# Fitting a minibinder to a PemK/MazF family toxin

The surface this binder covers belongs to a PemK/MazF family toxin from a type II toxin-antitoxin system of Pseudomonadota. It is built mostly of loops and strands, with phenylalanines and prolines set among polar and charged residues. Nothing here is measured in an experiment: structures and binding effects alike are computational predictions.

Target sequence: MKRGDFVTITMQGDFGKPRPALVIQANHFSESATVTVLPVTSTLVAAPLLRIKLQPEMENGLQKPSQVMIDKIMTVKREKVGPTFGRLDANVLVEVERCLALFLGIAK

Starting minibinder, 91 residues: SREAEEREYRRLRREFRRLAERVLAAIPEDTERGRRVRKKFRRLAERFLAGDFRDPGDDDDDDIYLYASPNVMYPGLIHQARVYLRKLRAQ

Co-folded model of the target and the binder:
């Protein structure tokens, strides 16, 4: 998996429905026992800078209008990460990175 | 194509069904916790095999991918089932 990939994750216990997430850790850390991701939701809310809108595209594998959740960053064990099913457009990934830096207070 | 997607969907569903049966066989039946876990797993697996990817205990409606593309859902479920089976067998 690589930064900008969409993957499925297991959030609850040992078994449950796979949930979409965006891999956000740098590729340099690809051997880490954990993977840091941003959840993806189809529950659309008006929250500039905290939600990045995505439309379904062949490359991203999404089936509904969606939002990347900037404020819900999480780290899961690598074993909880399922197969890659899509990839985020590079220009949108830059926007995600900017919003994340603002959220974390490291950008001005 | 539609035909290729349907063949892959059926193949993946069969693979998940086989793995789910192996997980059920590996969950302990001799404790109340094991029986409860087994019942919950069976119920979820049966729903997923029927194409119903909603989790009854899920309050979050962010399942954009879970309802629309079985060809992505089943690979995720197969992965989880393999990991879970390995854990059950390792105790």
């Amino acid at each position: 998996m690589k930064r900008g990939d969409f993957v499925t994750i297991t959030m609850q216990g040992d078994f449950g429905k796979p949930r979409p997430a965006l891999v956000i850790q740098a590729n340099h850390f690809s051997e880490s026992a954990t993977v840091t991701v941003l959840p993806v939701t189809s529950t659309l809310v008006a929250a500039p800078l905290l939600r990045i809108k995505l439309q379904p595209e062949m490359e991203n594998g999404l089936q509904k209008p969606s939002q990347v959740m900037i404020d819900k960053i999480m780290t899961v064990k690598r074993e909880k990460v399922g197969p890659t099913f899509g990839r985020l457009d590079a220009n949108v990934l830059v926007e995600v990175e900017r919003c994340l830096a603002l959220f974390l207070g490291i950008a001005k | 194509s539609r035909e290729a997607e349907e063949r892959e969907y059926r193949r993946l569903r069969r693979e998940f069904r086989r793995l789910a049966e192996r997980v059920l066989a590996a969950i302990p039946e001799d404790t109340e916790r094991g029986r409860r876990v087994r019942k919950k797993f069976r119920r979820l697996a049966e729903r997923f095999l029927a194409g119903d990817f909603r989790d009854p205990g899920d309050d979050d409606d962010d399942d954009i991918y879970l309802y629309a593309s079985p060809n992505v859902m089943y690979p995720g479920l197969i992965h989880q089932a393999r990991v879970y089976l390995r854990k059950l067998r390792a105790q």

Side chains from three binder helices gather around target Phe15. The third helix also reaches target Glu79 through Phe85, while a long binder loop runs past target Lys17, Arg19, Thr41 and Ser42. Each round mutates the best binder so far, called the parent, and is judged against it.

## The third helix and the long loop

In round 1, mutating valine 72 to glutamate and histidine 79 to lysine yields a binder predicted to grip far less firmly than the parent. Binder Val72 rests on target Phe85, and His79 hydrogen-bonds to the target backbone at Glu79 and Val81. The variant cannot be placed reliably. A charge beside a nonpolar ring and the loss of histidine's bonding geometry are both plausible costs.

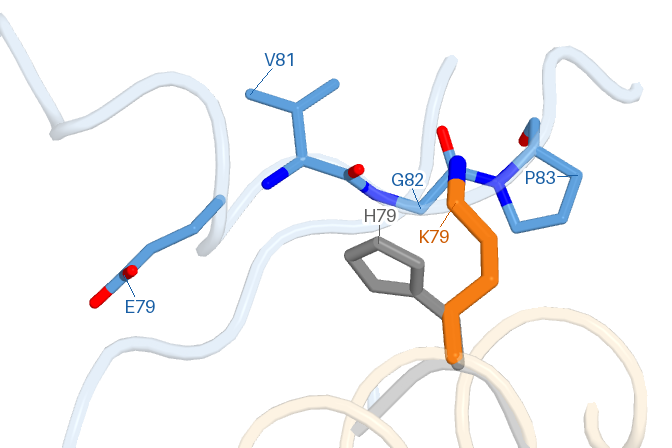
Histidine 79 to lysine, with the old side chain gray, the new one orange, and target Glu79, Val81, Gly82 and Pro83 blue. Dashes in these pictures mark polar contacts in a single prediction; the text counts only contacts that most of the models share.

Round 2 models aspartate 61 to tyrosine, methionine 73 to phenylalanine and valine 83 to tyrosine, which together appear to impair binding. Tyr61 reaches target Arg19 and Met69, and Tyr83 adds target Thr10 and Lys80. However, position 73 lets go of target Pro18, the binder shifts, and its Phe16, Phe48 and Leu77 leave target Phe15. The gains apparently fail to repay the losses.

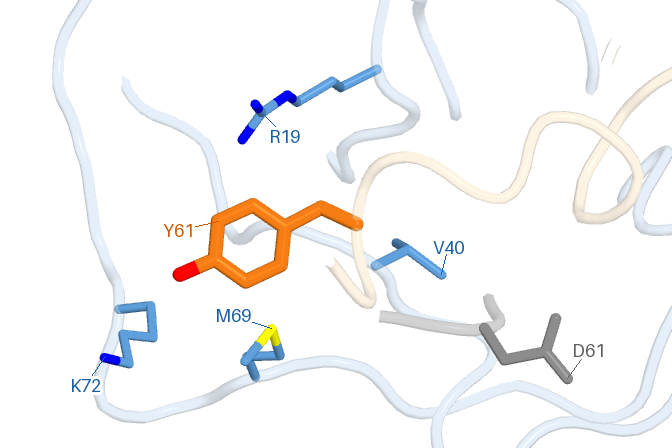
Aspartate 61 to tyrosine, with target Arg19, Val40, Met69 and Lys72.

In round 3, the binder carrying isoleucine 64 to serine and tyrosine 84 to tryptophan is computed to bind comparably to the parent, which is retained. Ser64 gives up target Thr41 and Ser42, Trp84 keeps target Asp14 and Phe15, and binder Tyr67 settles against target Pro20. These changes may offset one another.

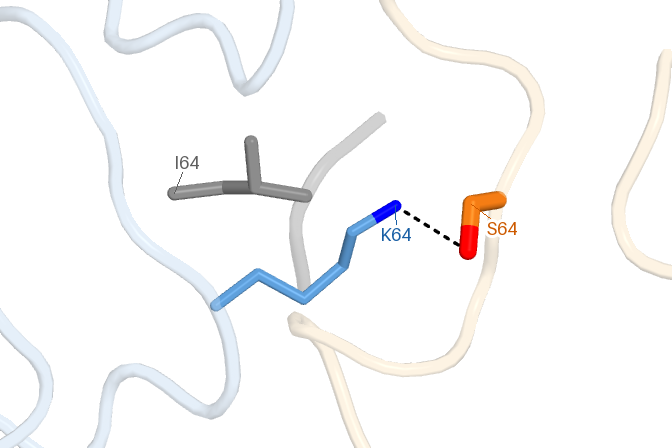
Isoleucine 64 to serine, with target Lys64.

Should round 4's phenylalanine 53 to lysine, arginine 54 to glutamate and aspartate 58 to alanine be adopted, the target is expected to be held more weakly. Positions 53 and 54 have only glancing contact with target Lys17 to lose. The likelier cost is Asp58's salt bridge to target Arg19, which uncharged alanine cannot make, although binder Met73 also slips off target Pro18.

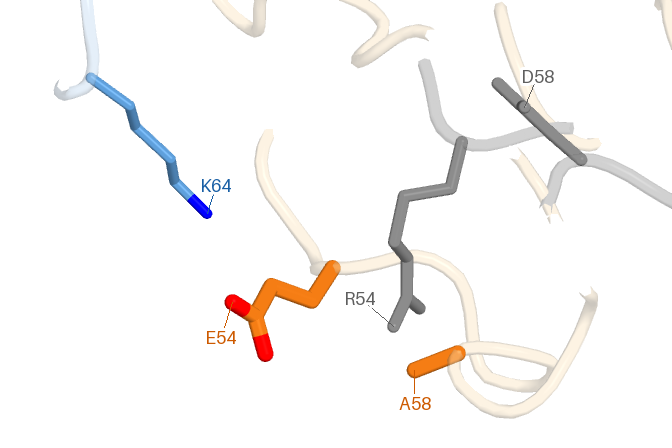
Aspartate 58 to alanine and arginine 54 to glutamate, with target Lys64.

## Around target Phe15 and Pro83

In round 5, aspartate 62 to glutamate, tyrosine 65 to phenylalanine and glutamine 80 to lysine yield a far weaker predicted grip. No dependable bound arrangement emerges, so the parent offers the only clues. Its Asp62 and Tyr65 hardly engage, whereas Gln80 lies against target Phe15 and hydrogen-bonds to target Thr10 and the Gly16 backbone. Position 80 is the main suspect, since glutamine's side chain both donates and accepts hydrogen bonds and lysine's only donates.

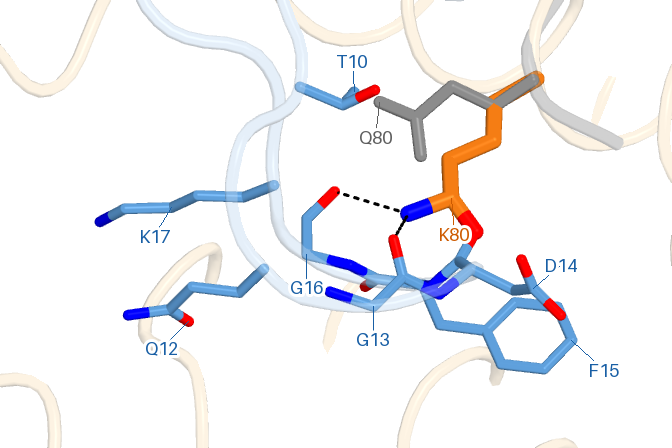
Glutamine 80 to lysine, with target Thr10 and Gln12 through Lys17.

Modeled in round 6 are phenylalanine 16 to serine, leucine 44 to lysine and isoleucine 64 to tryptophan, and they appear to impair binding severely. The variant's placement is uncertain. The first two mutations make nonpolar neighbors of target Phe15 polar, and the third adds bulk beside target Thr41 and Ser42. Any of them could be responsible.

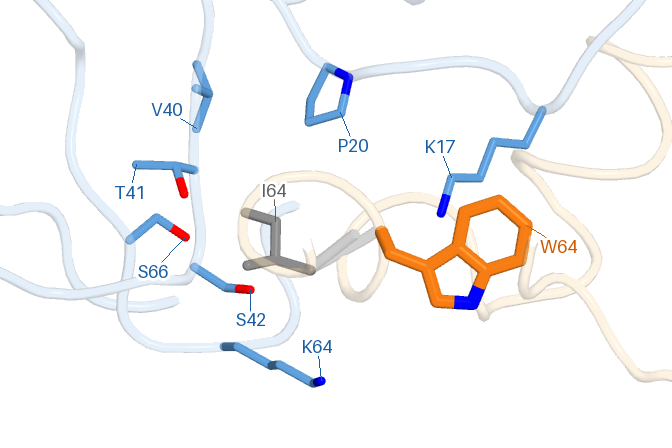
Isoleucine 64 to tryptophan, with target Lys17, Pro20, Thr41 and Ser42.

Computationally, round 7's binder, carrying leucine 44 to serine, histidine 79 to serine and arginine 86 to histidine, binds less well than the parent. Ser44 only grazes target Phe15, and Ser79 lacks the hydrogen bonds to the target backbone, suggesting that serine is too short at both sites. His86 loses a faint contact with target Glu79. Binder Leu66 gains target Leu62, evidently too little to compensate.

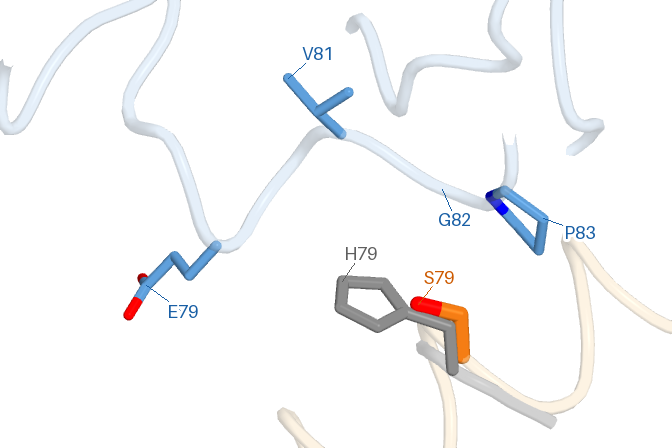
Histidine 79 to serine, with target Glu79, Val81, Gly82 and Pro83.

Should glycine 76 to leucine be adopted in round 8, the predicted hold becomes far weaker. Binder Gly76 sits just within reach of target Thr8, Pro18 and Pro83, and with leucine there no convincing complex forms. This lone mutation suggests that glycine's lack of a side chain lets the helix approach closely. Light contact need not mean spare room.

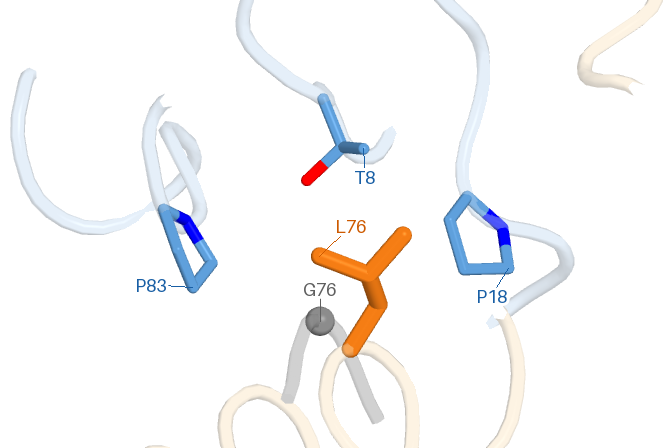
Glycine 76 to leucine, with target Thr8, Pro18 and Pro83.

In round 9, histidine 79 to asparagine and arginine 86 to glutamate yield a binder predicted to grip less firmly. Asn79 keeps the hydrogen bond to the backbone of target Val81 but loses the one to target Glu79, so it only partly imitates histidine. Binder Glu86 makes no lasting contact, and its charge may be unwelcome near that same target glutamate.

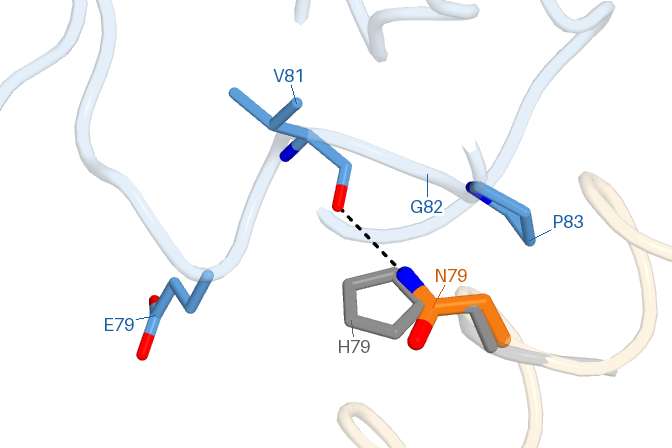
Histidine 79 to asparagine, with target Glu79, Val81, Gly82 and Pro83.

## Across target Pro18 and Pro20

Round 10 models alanine 68 to isoleucine, tyrosine 74 to leucine and proline 75 to alanine, which appear to enhance binding greatly. Where Ala68 merely brushes target Gln63, Ile68 lies against target Pro20 and Phe85, a nonpolar patch suited to a branched hydrocarbon. Ala75 sits more closely on target Pro83, while position 74 stays out of contact.

The binder also shifts: its Val23 and Val37 meet target Phe15 in place of Phe16, Phe48 and Leu77, and its Lys40 hydrogen-bonds to the Phe15 backbone. The new packing probably helps, but no single mutation can take the credit. All three pass into the new parent.

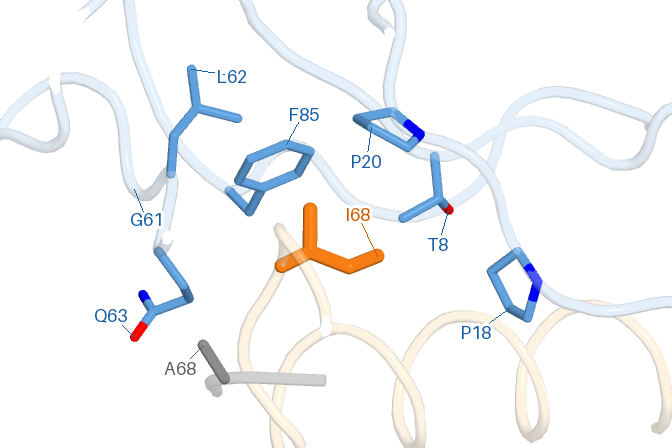
Alanine 68 to isoleucine, with target Pro18, Pro20, Gln63 and Phe85.

In round 11, the binder carrying methionine 73 to arginine compares unfavorably with the parent in computed binding. Met73 nestles against target Lys17 and Pro18, whereas Arg73 only skims Pro18. Although binder Tyr65 picks up target Lys17, the proline ring seems better served by a flexible nonpolar neighbor than a charged one.

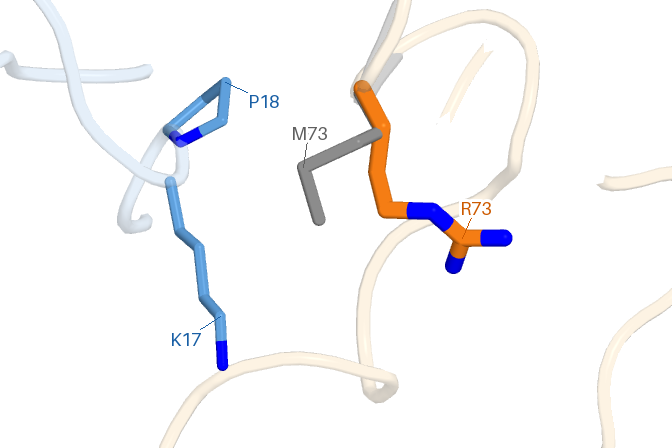
Methionine 73 to arginine, with target Lys17 and Pro18.

Should round 12's leucine 44 to arginine and tyrosine 67 to leucine be adopted, the target is expected to be held more tightly. Arg44 still touches target Phe15 and adds a hydrogen bond to its backbone, a double role suited to a long chain with a polar tip. Leu67 gives up target Ser42 and a bond to the Val40 backbone, but gains target Leu62 and Ser66. Binder Phe16 and Phe48 return to target Phe15 as Val23, Val37 and Lys40 withdraw. Either mutation may drive the gain, and both are carried forward.

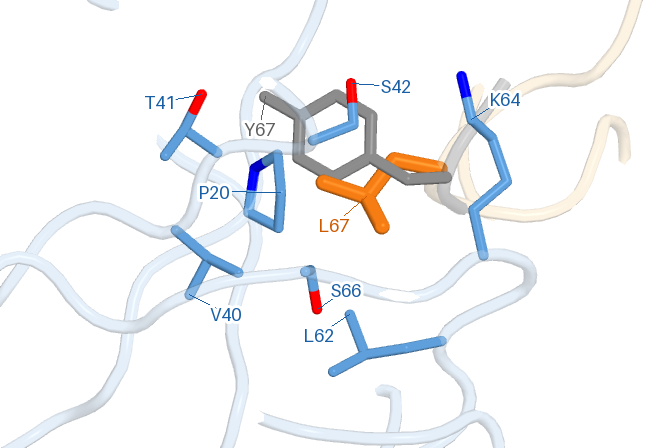
Tyrosine 67 to leucine, with target Pro20, Val40, Leu62 and Ser66.

In round 13, leucine 66 to arginine, leucine 67 to phenylalanine and alanine 75 to isoleucine yield a much looser predicted grip. Arg66 remains peripheral, and Phe67 gains target Ser42 but loses Leu62, Lys64 and Ser66. Ile75 presses on target Pro83, while binder Gln80 parts from target Phe15. Added bulk may unsettle the fit, though the contacts do not fully explain so large a drop.

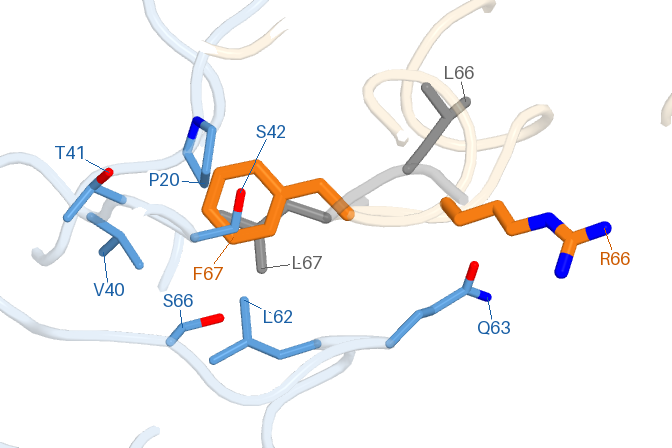
Leucine 67 to phenylalanine and leucine 66 to arginine, with target Pro20, Val40, Ser42 and Gln63.

Round 14 models arginine 44 to tryptophan, isoleucine 68 to arginine and tyrosine 84 to arginine, and binding appears greatly impaired. Trp44 preserves the contacts with target Phe15, but binder Phe16 and Phe48 lose theirs, and Arg68 leaves target Pro20 and Phe85 for Met58 and Gly61. New salt bridges, from Arg84 to target Asp14 and from Asp55 to target Lys17, seem unable to replace that nonpolar packing.

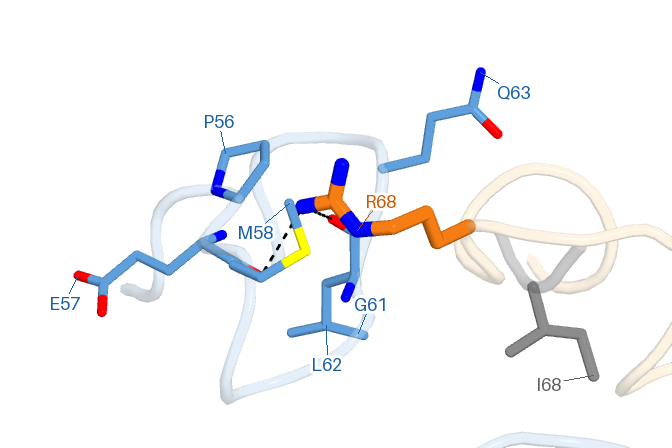
Isoleucine 68 to arginine, with target Met58, Gly61, Leu62 and Gln63.

## The long loop, from target Lys17 to Gln63

Computationally, round 15's binder, carrying aspartate 55 to proline and histidine 79 to lysine, binds less well than the parent. Each mutation removes a hydrogen bond to the target backbone, at Lys17 and Glu79 respectively, and binder Asp58 loses its salt bridge to target Arg19. These losses plausibly outweigh new bonds between binder Asp61 and target Ser42.

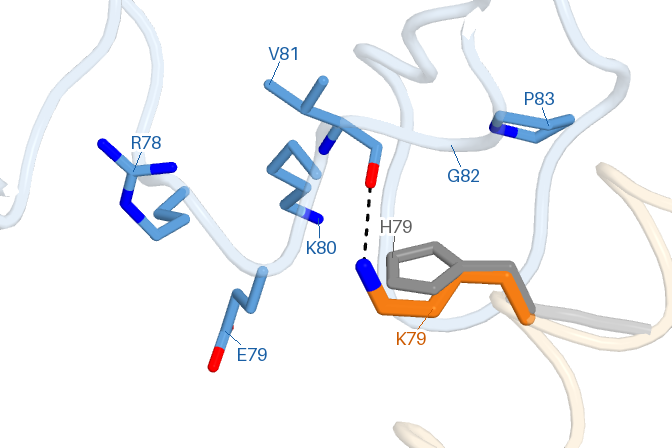
Histidine 79 to lysine, with target Arg78 through Pro83.

Should leucine 66 to phenylalanine be adopted in round 16, the predicted hold is about equally tight. Either side chain only brushes target Gln63 and Lys64, so the larger ring seems to find nothing more to cover. The parent keeps its leucine.

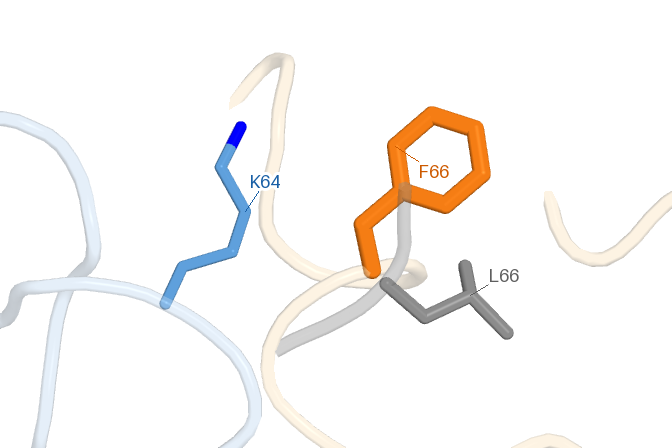
Leucine 66 to phenylalanine, with target Lys64.

In round 17, aspartate 30 to glycine, leucine 67 to tyrosine and methionine 73 to glutamine yield a binder predicted to grip less firmly. Tyr67 recovers target Ser42 and the bond to the Val40 backbone but surrenders target Leu62 and Ser66. Polar Gln73 loosens contact with target Lys17 and Pro18. Lost packing at either site could explain the result, while position 30 has no lasting target contact before or after.

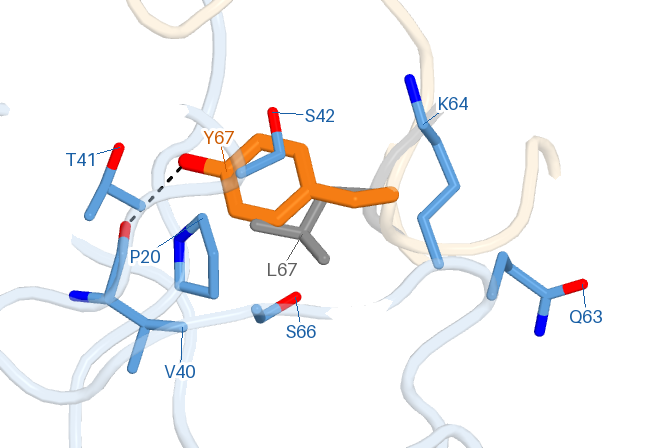
Leucine 67 to tyrosine, with target Pro20, Val40, Ser42 and Ser66.

Modeled in round 18 are aspartate 58 to glutamine, leucine 67 to threonine and methionine 73 to tryptophan, which appear to impair binding. Neutral Gln58 forfeits salt bridges to target Lys17 and Arg19. Thr67 hydrogen-bonds to target Ser42 but lacks leucine's broad packing, and Trp73 keeps target Pro18 without Lys17. Each loss may contribute.

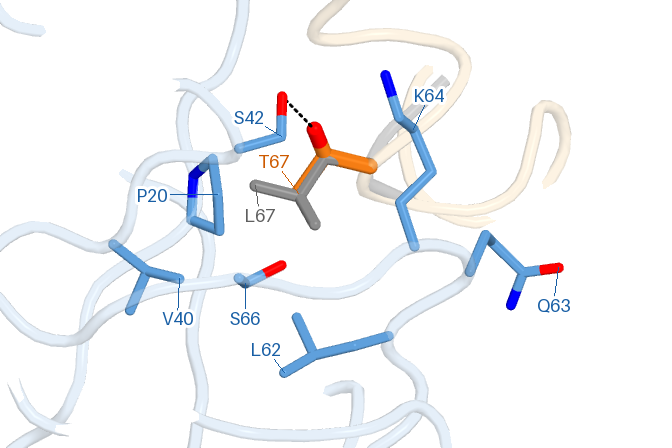
Leucine 67 to threonine, with target Pro20, Val40, Ser42 and Gln63.

In round 19, the binder carrying serine 69 to aspartate is computed to bind more favorably than the parent, and replaces it. Asp69 touches target Gln63 less than serine does, so its own contacts do not explain the gain. Elsewhere, binder Arg54 forms a backbone hydrogen bond with target Lys17, and binder Asp61 bonds to target Ser42, while binder Phe48, Tyr65 and Leu67 each shed some packing. The mutation may act indirectly by reshaping the loop.

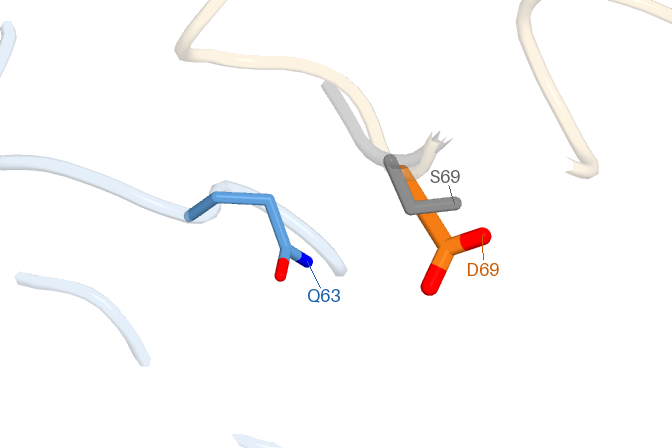
Serine 69 to aspartate, with target Gln63.

## The whole interface

The best design overall comes from round 19 and is predicted to bind far better than the start. It carries leucine 44 to arginine, tyrosine 67 to leucine, alanine 68 to isoleucine, serine 69 to aspartate, tyrosine 74 to leucine and proline 75 to alanine.

Final sequence: SREAEEREYRRLRREFRRLAERVLAAIPEDTERGRRVRKKFRRRAERFLAGDFRDPGDDDDDDIYLLIDPNVMLAGLIHQARVYLRKLRAQ

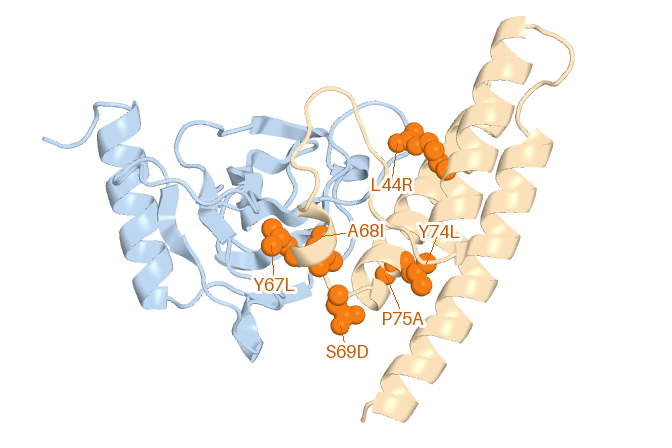
The final complex, with the target pale blue, the binder pale orange and side chains that differ from the start as orange spheres.

The predictions favor nonpolar cover for the target's rings. Binder Phe16, Phe41, Phe48 and Leu77 surround target Phe15, joined by Arg44, which also bonds to its backbone. Flexible Met73 suits target Pro18, aliphatic Leu67 and Ile68 cover target Pro20, and Val72 meets target Phe85.

Around these patches, they favor well-placed polar groups: His79 and Gln80 bonding to the target backbone, Lys87 pairing with target Asp14 and Glu79, and an acidic binder loop with aspartates at 55, 58, 61 and 69. The preferences for Asp69, Met73 and Gly76 rest on single mutations, as does the tolerance for phenylalanine at 66. The rest are inferred from contacts and grouped mutations.

The predictions argue against bulk at binder position 76, arginine at 73 and probably 68, and replacing His79 or Gln80. They also caution against new contacts, even salt bridges, that leave the target's phenylalanines and prolines less well covered.